The binder covers a patch of helices, loops and strands on an HTH hxlR-type domain-containing protein from Actinomycetes. This surface mixes charged side chains with nonpolar ones.

Target sequence: MISPLPRDLFDPACPSNATPFQIGDKWAGMVLVCLEEGPRRFSELRVPLHRVSAKVLAETLRALERDGMVTRTAYDEVPPRVDYALTPLGRTLFPAMDACRAWAAEHLTEVLDARDDYARRGA

Starting nanobody (VHH): QVQLVESGGGLVQAGGSLRLSCTASGRTDSIDVVAWFRQAPGKERDRVSAIAWKGPVTWYHDSVKGRFTISRDNAKNTVYLQMNSLKPEDTAVYYCAAEIFSGPDGGDEEFYWGQGTQVTVSS

This is the structural model for those sequences.
């Protein structure tokens, strides 16, 4: 059973929102995290990724497939079912992503303080 | 193309429970995601919880996690929201929404809304 999904990725307090850079486009990392526990349908990805439009999610998945990070499997059904899954290559990104997220978690307060200081200076 | 009817709202004391139902008719086999939203007076409509029509994936806003449970009965074309440990801030009109994805990669989307059901939590 692949029921648990990551915490609310859109929560401003989530450490992943404190990293100064990201791997891939804006949404790619979130998609990869959603696929970590196994294959998902497009509709299942939309459940946690609700602030990403269906069009942008489709574009992100297409780019990840093009780059060999995910596989897309279309089943002969009516209506057609499509599943997305991580490739072995896609899984190799997780140590790097995890290192970035660990850095962000440790330094979240410092980043937020710096942002507040910057805002106070009117810059 | 899809019609949704909410029921189960009402007045309840803080700490109490309610179960909302959202029954779908029409093109129900096309539904991909059902979500519950709520709107308090003067506030924007906020997404509370969602469930994939196929597969086990659910999502909860942090403000309701642990208190609300979303489930479905596809034989009855119905999605439920069990709301426990209700608080006055849960007072709102609750709407169910159905999302349908179409097009080559699922990037086209349609939303269908129910009429809403009032939930009032007194202190």

Each effect reported here rests on a structure prediction model's interface score, so structures and outcomes alike are computed, not measured. Numbering runs sequentially along each chain, not by an antibody scheme. All substitutions are in the binder and are made on the incumbent, the best design so far.

## Design 1

What follows from K to R at position 54 and V to W at position 57, both in CDR2?

Result: The predicted effect is strongly negative. In the incumbent, K54 lies against the target's like-charged R41, and V57 rests on target R40, E44 and V47. The variant has no reliable pose. Arginine keeps the charge conflict and tryptophan may be too bulky, but their effects cannot be separated.

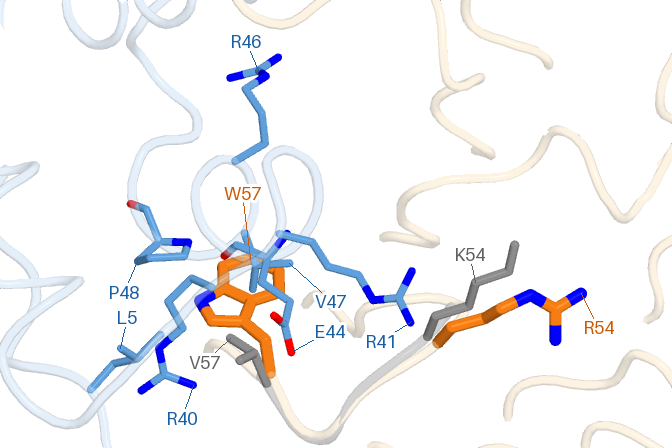
V to W at position 57 and K to R at position 54, overlaid on the earlier pose near target R40, R41, E44 and V47, with old side chains gray, new ones orange and target residues blue. In every panel, a dashed line is a polar contact in that particular model; the text follows the consensus of the predictions, so the two can differ.

## Design 2

How does the binder fare with G to Y at position 55 (CDR2) and E to A at position 99 (CDR3)?

Result: It is far inferior by the score. G55 only grazes the target's E44, as E99 does its R46, yet the model cannot confidently place the variant. Such light contacts do not explain the loss; these residues may support loop shape.

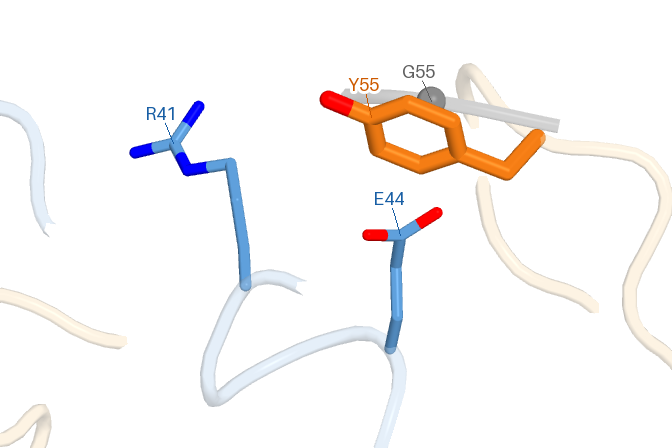
G to Y at position 55, with target R41 and E44.

## Design 3

What about G to S at position 55, E to D at position 99 and F to Y at position 101?

Result: The calculation heavily disfavors them, and the pose becomes uncertain. The incumbent's F101, in CDR3, nestles against target F42, S43, R46 and A54. A hydroxyl might fit poorly there, though either accompanying substitution could be responsible.

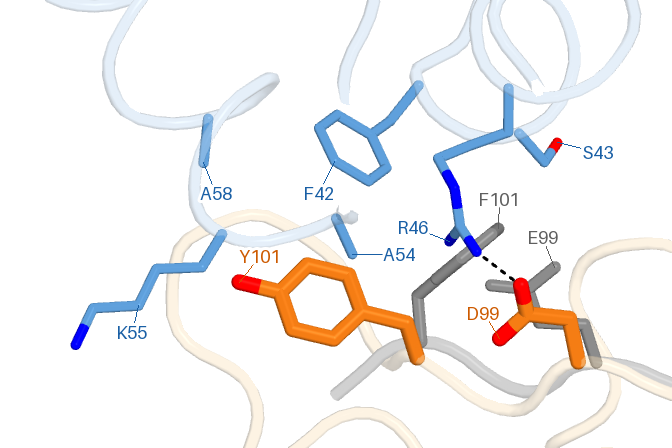
F to Y at position 101 and E to D at position 99, with target F42, S43, R46 and A54.

## Design 4

What comes of D to Q at position 32, G to I at position 55 and G to S at position 107?

Result: These are expected to hurt badly. D32 in CDR1 meets the target's S43, G55 skims its E44, and G107 in CDR3 skims its A54 and K55. No dependable pose remains. Replacing glycines may restrict backbone shapes the loops need.

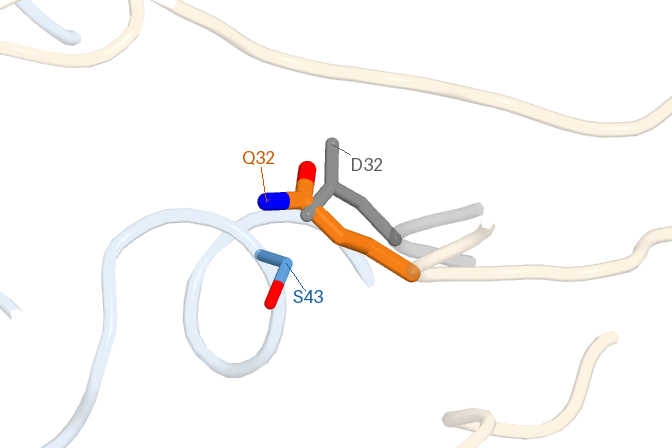
D to Q at position 32, with target S43.

## Design 5

How do D to E at position 32 and P to R at position 56 perform?

Result: The pair is superior by the score and becomes the incumbent. E32 keeps the contact with target S43. Where P56 only brushed the target's E44, R56 forms a backbone hydrogen bond to it, plausibly because arginine has the backbone NH that proline lacks. Binder P104 also settles against target V82. Neither substitution is tested alone.

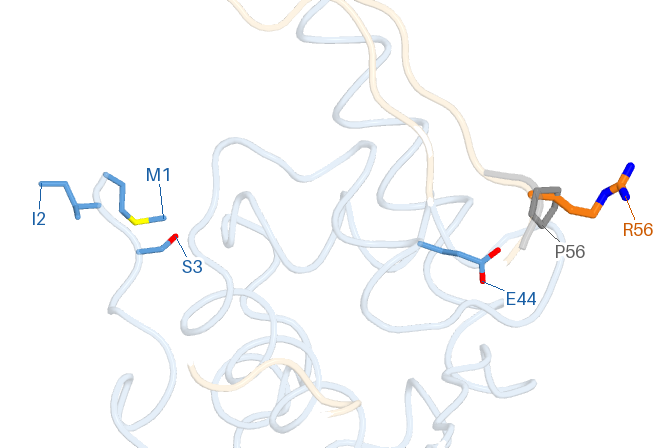
P to R at position 56, with target M1, I2, S3 and E44.

## Design 6

What happens with E to D at position 32, V to M at position 34 and G to F at position 106?

Result: The predicted effect is positive, and all three carry forward. D32 touches target S43 only lightly, and position 34 has no stable target contact before or after. G106 hardly reached the target's F42, whereas F106 presses against both F42 and V82, a nonpolar surface suited to an aromatic ring.

Neighboring CDR3 contacts shift too. P104 trades target V82 for a backbone hydrogen bond to target R72. D105 gives up a salt bridge to target R72 and a hydrogen bond to Y84, pairing instead with target R62. G107 gains a backbone-to-backbone hydrogen bond with target K55. F106 is a plausible driver, but is not isolated.

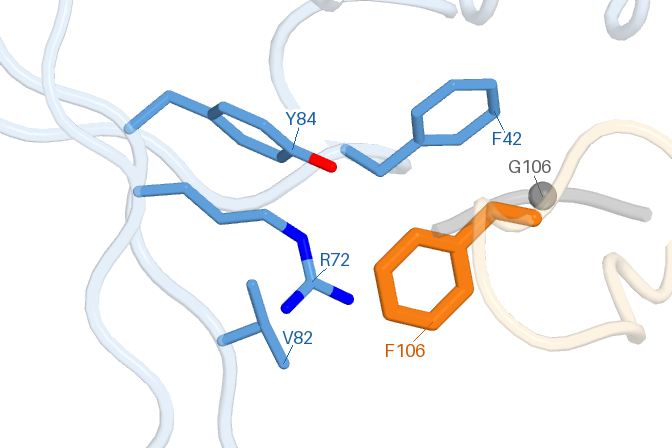
G to F at position 106, with target F42, R72, V82 and Y84.

## Design 7

What is the effect of S to T at position 102 and E to Y at position 109, both in CDR3?

Result: The design is strongly disfavored by the calculation. S102 has no lasting target contact, but E109 forms a salt bridge with the target's R46 and lies against its A54. The variant lacks a trustworthy pose, perhaps because neutral tyrosine cannot replace that charge pair.

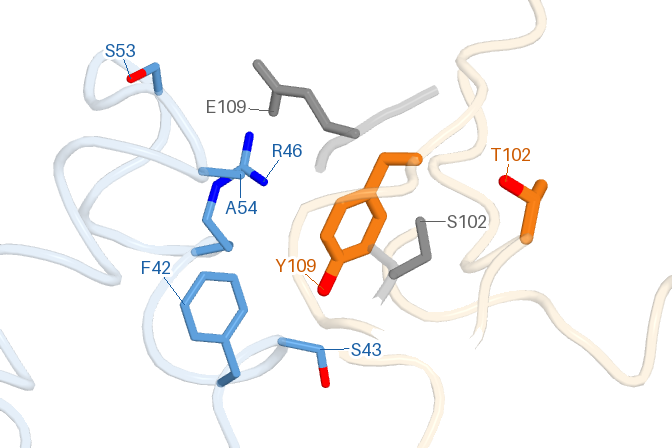
E to Y at position 109 and S to T at position 102, with target R46, S53 and A54.

## Design 8

How does E to Y at position 109 fare alongside R to P at position 56 and I to L at position 100?

Result: The combination is far inferior by the score. Y109 still meets target A54, but the salt bridge to R46 is gone. P56 loses the hydrogen bond to target E44, and position 100 remains without steady contact. Binder P104 and G107 lose their backbone bonds, although framework R47 gains a hydrogen bond to target H50. The acid at 109 may help anchor CDR3.

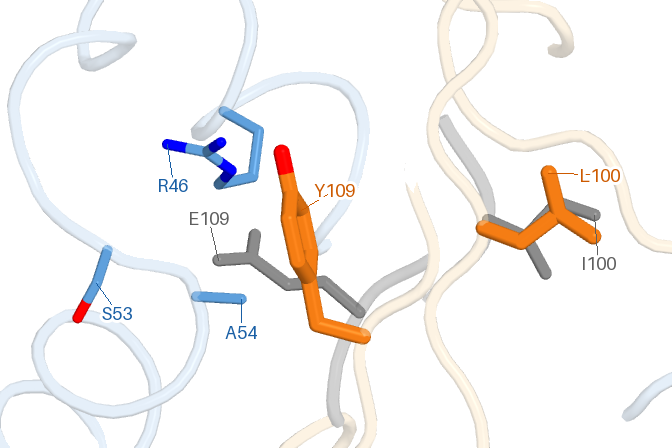
E to Y at position 109 and I to L at position 100, with target R46, S53 and A54.

## Design 9

What do F to V at position 101, F to Y at position 106 and E to V at position 109 do?

Result: A large negative effect is predicted. The smaller V101 keeps target A54 but loses F42, S43 and R46. Y106 holds target F42 while exchanging V82 for A54 and A58. V109 cannot form the salt bridge and scarcely reaches target A54. The backbone bonds of binder P104 and G107 vanish, as does V33's contact with target S43, suggesting a broadly loosened fit.

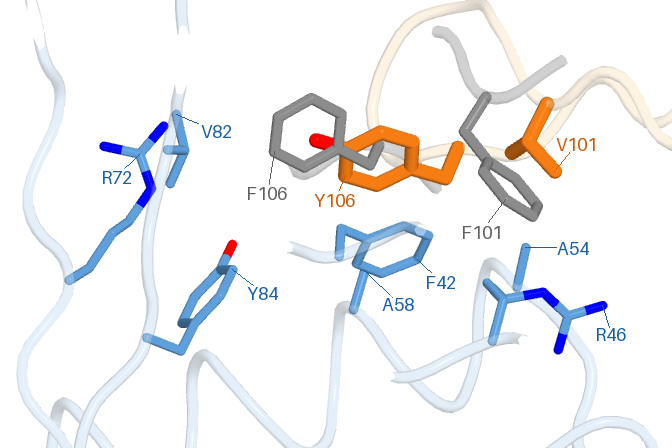
F to Y at position 106 and F to V at position 101, with target F42, A54, A58 and V82.

## Design 10

What follows from K to R at position 54, W to F at position 59 and D to W at position 105?

Result: The set is expected to hurt severely, and no convincing pose emerges. In the incumbent, K54 meets target R41, W59 in CDR2 covers target V47, P48 and H50, and D105 pairs with target R62. A smaller ring at 59 or the missing charge at 105 could each contribute.

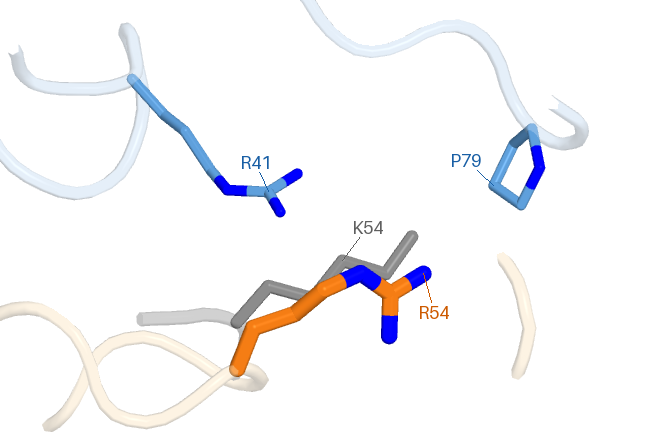
K to R at position 54, overlaid on the earlier pose beside target R41 and P79.

## Design 11

What about A to G at position 50, R to P at position 56 and F to I at position 111?

Result: The calculation favors this design, making it the incumbent. G50, like A50, only brushes target V47. P56 gives up the hydrogen bond to target E44, and I111 loses F111's faint contact with target R46. Binder R47 also loses its hydrogen bond to the backbone of target V47. The contacts do not explain the gain, but evidently the bond at 56 is dispensable here.

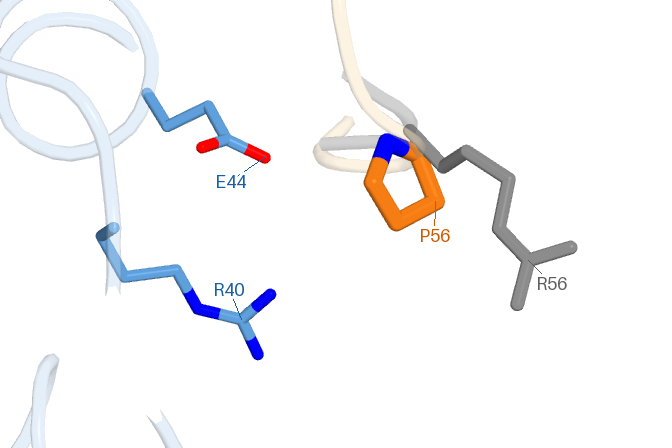
R to P at position 56, with target R40 and E44.

## Design 12

How does the binder respond to W to F at position 59 and G to R at position 107?

Result: It is much inferior by the score, with no reliable placement. Phenylalanine offers less surface than W59 for target V47, P48 and H50. Arginine would bring positive charge to where G107 bonds with the backbone of target K55. Either might upset the fit.

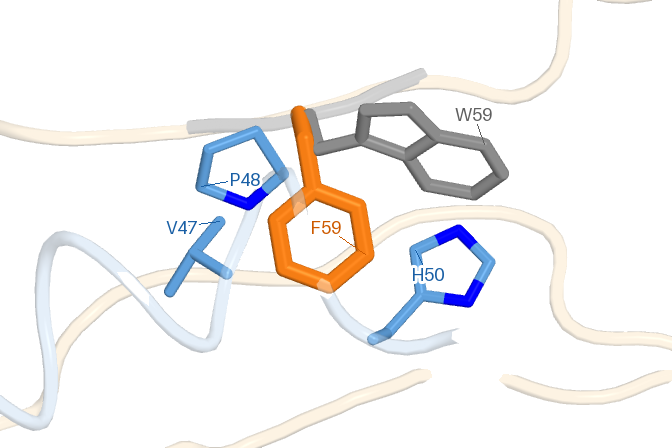
W to F at position 59, overlaid on the earlier pose beside target V47, P48 and H50.

## Design 13

What comes of K to D at position 54 and E to F at position 109?

Result: The predicted effect is sharply negative, and the pose is unresolved. Aspartate could in principle complement the target's R41, which K54 contacts, but phenylalanine removes the acid that pairs with target R46. That loss may mask whatever the charge reversal does.

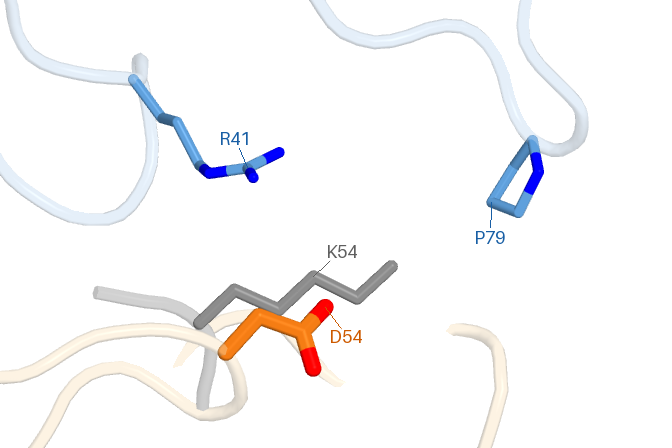
K to D at position 54, overlaid on the earlier pose beside target R41 and P79.

## Design 14

How do K to L at position 54, V to D at position 57 and F to P at position 101 perform?

Result: They are heavily disfavored by the calculation, which finds no credible pose. Leucine removes the charge beside target R41, aspartate puts an acid where V57 meets target E44 and V47, and proline removes the ring lying against target F42. Lost nonpolar packing is a plausible cause.

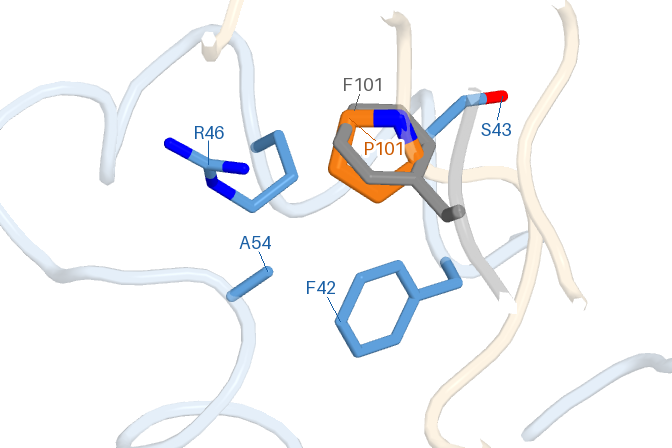
F to P at position 101, with target F42, S43, R46 and A54.

## Design 15

What happens with K to R at position 54, G to N at position 55 and W to I at position 59?

Result: These CDR2 substitutions are expected to hurt greatly, and the binder's placement is uncertain. The incumbent's residues meet target R41, E44 and the V47, P48 and H50 patch, respectively. Isoleucine may cover that patch poorly, though the other two positions also recur in heavily disfavored designs.

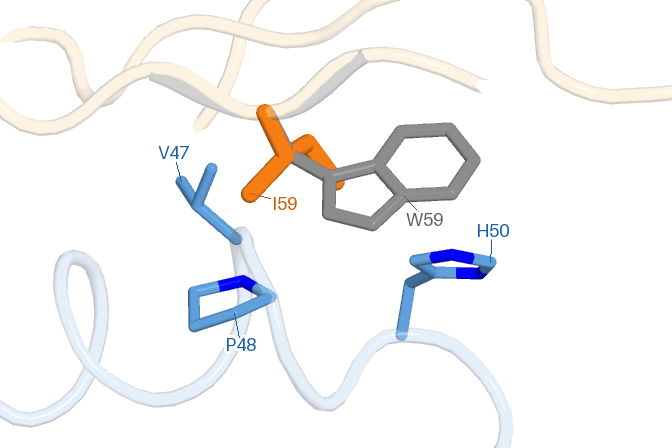
W to I at position 59, overlaid on the earlier pose beside target V47, P48 and H50.

## Design 16

What is the effect of V to R at position 57 and F to V at position 101?

Result: By the score, the pair is far inferior. Without a dependable pose, the reasons are inferred: arginine may crowd or repel target R40 where V57 fits, and valine probably cannot span F101's site from target F42 to A54.

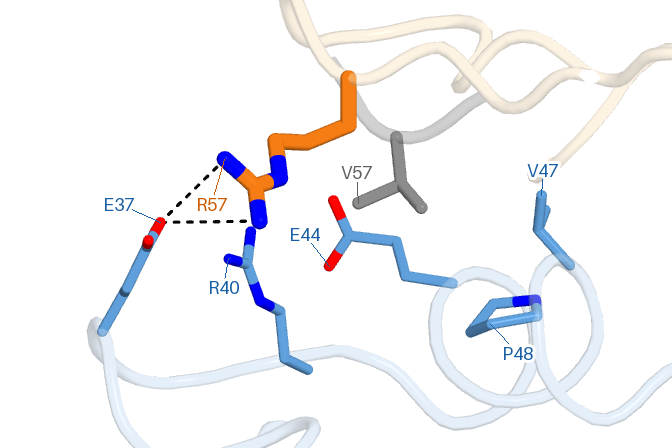
V to R at position 57, with target R40, E44, V47 and P48.

## Design 17

What do V to A at position 57, P to T at position 104 and G to V at position 107 do?

Result: The predicted effect is negative. A57 keeps target E44 and V47 but loses R40. T104 lacks P104's backbone bond to target R72, and V107 rests against target K55 without the hydrogen bond. Binder F101 loses target A54, while E109 gains a hydrogen bond to that residue's backbone, apparently too little to compensate.

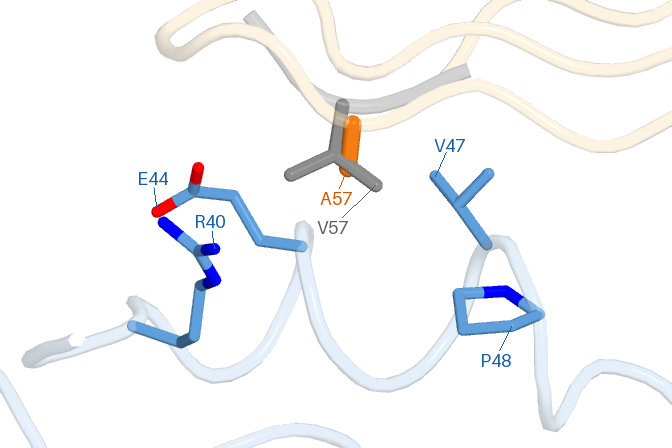
V to A at position 57, with target R40, E44, V47 and P48.

## What the target wants

Design 11 is the best overall, far superior to the start by the score and with a confidently predicted interface. Its net substitutions are V to M at position 34, A to G at position 50, G to F at position 106 and F to I at position 111.

Final sequence: QVQLVESGGGLVQAGGSLRLSCTASGRTDSIDVMAWFRQAPGKERDRVSGIAWKGPVTWYHDSVKGRFTISRDNAKNTVYLQMNSLKPEDTAVYYCAAEIFSGPDFGDEEIYWGQGTQVTVSS

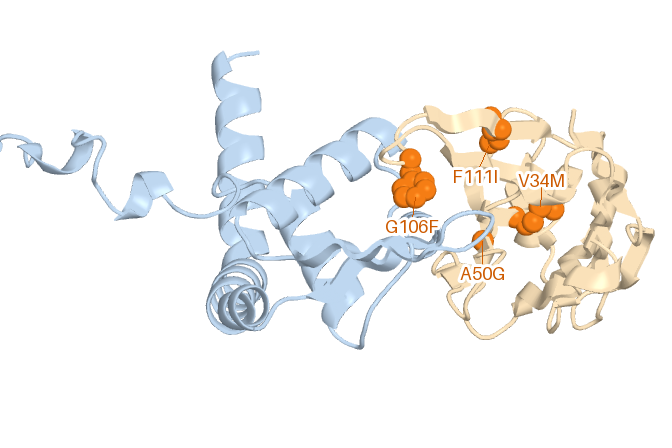
The final complex, with the target pale blue, the binder pale orange and side chains that differ from the start as orange spheres.

Because substitutions always come in groups, preferences at single positions are inferences. In CDR3, the predictions favor phenylalanine at 101, against target F42, S43, R46 and A54, and at 106, against target F42 and V82. They favor acids at 109 and 105, paired with target R46 and R62, and retaining P104 and G107, whose backbones bond to target R72 and K55.

In CDR2, they favor compact, nonpolar V57 against target R40, E44 and V47, and broad W59 over target V47, P48 and H50. Binder D32 and V33 meet target S43, with A52 on target E44 and R47 on target H50. Positions 32 and 56 accept some variation.

The calculations disfavor designs that remove the acid at 109, shrink the rings at 59 or 101, put bulk or charge at 57, or replace K54, G55 or G107.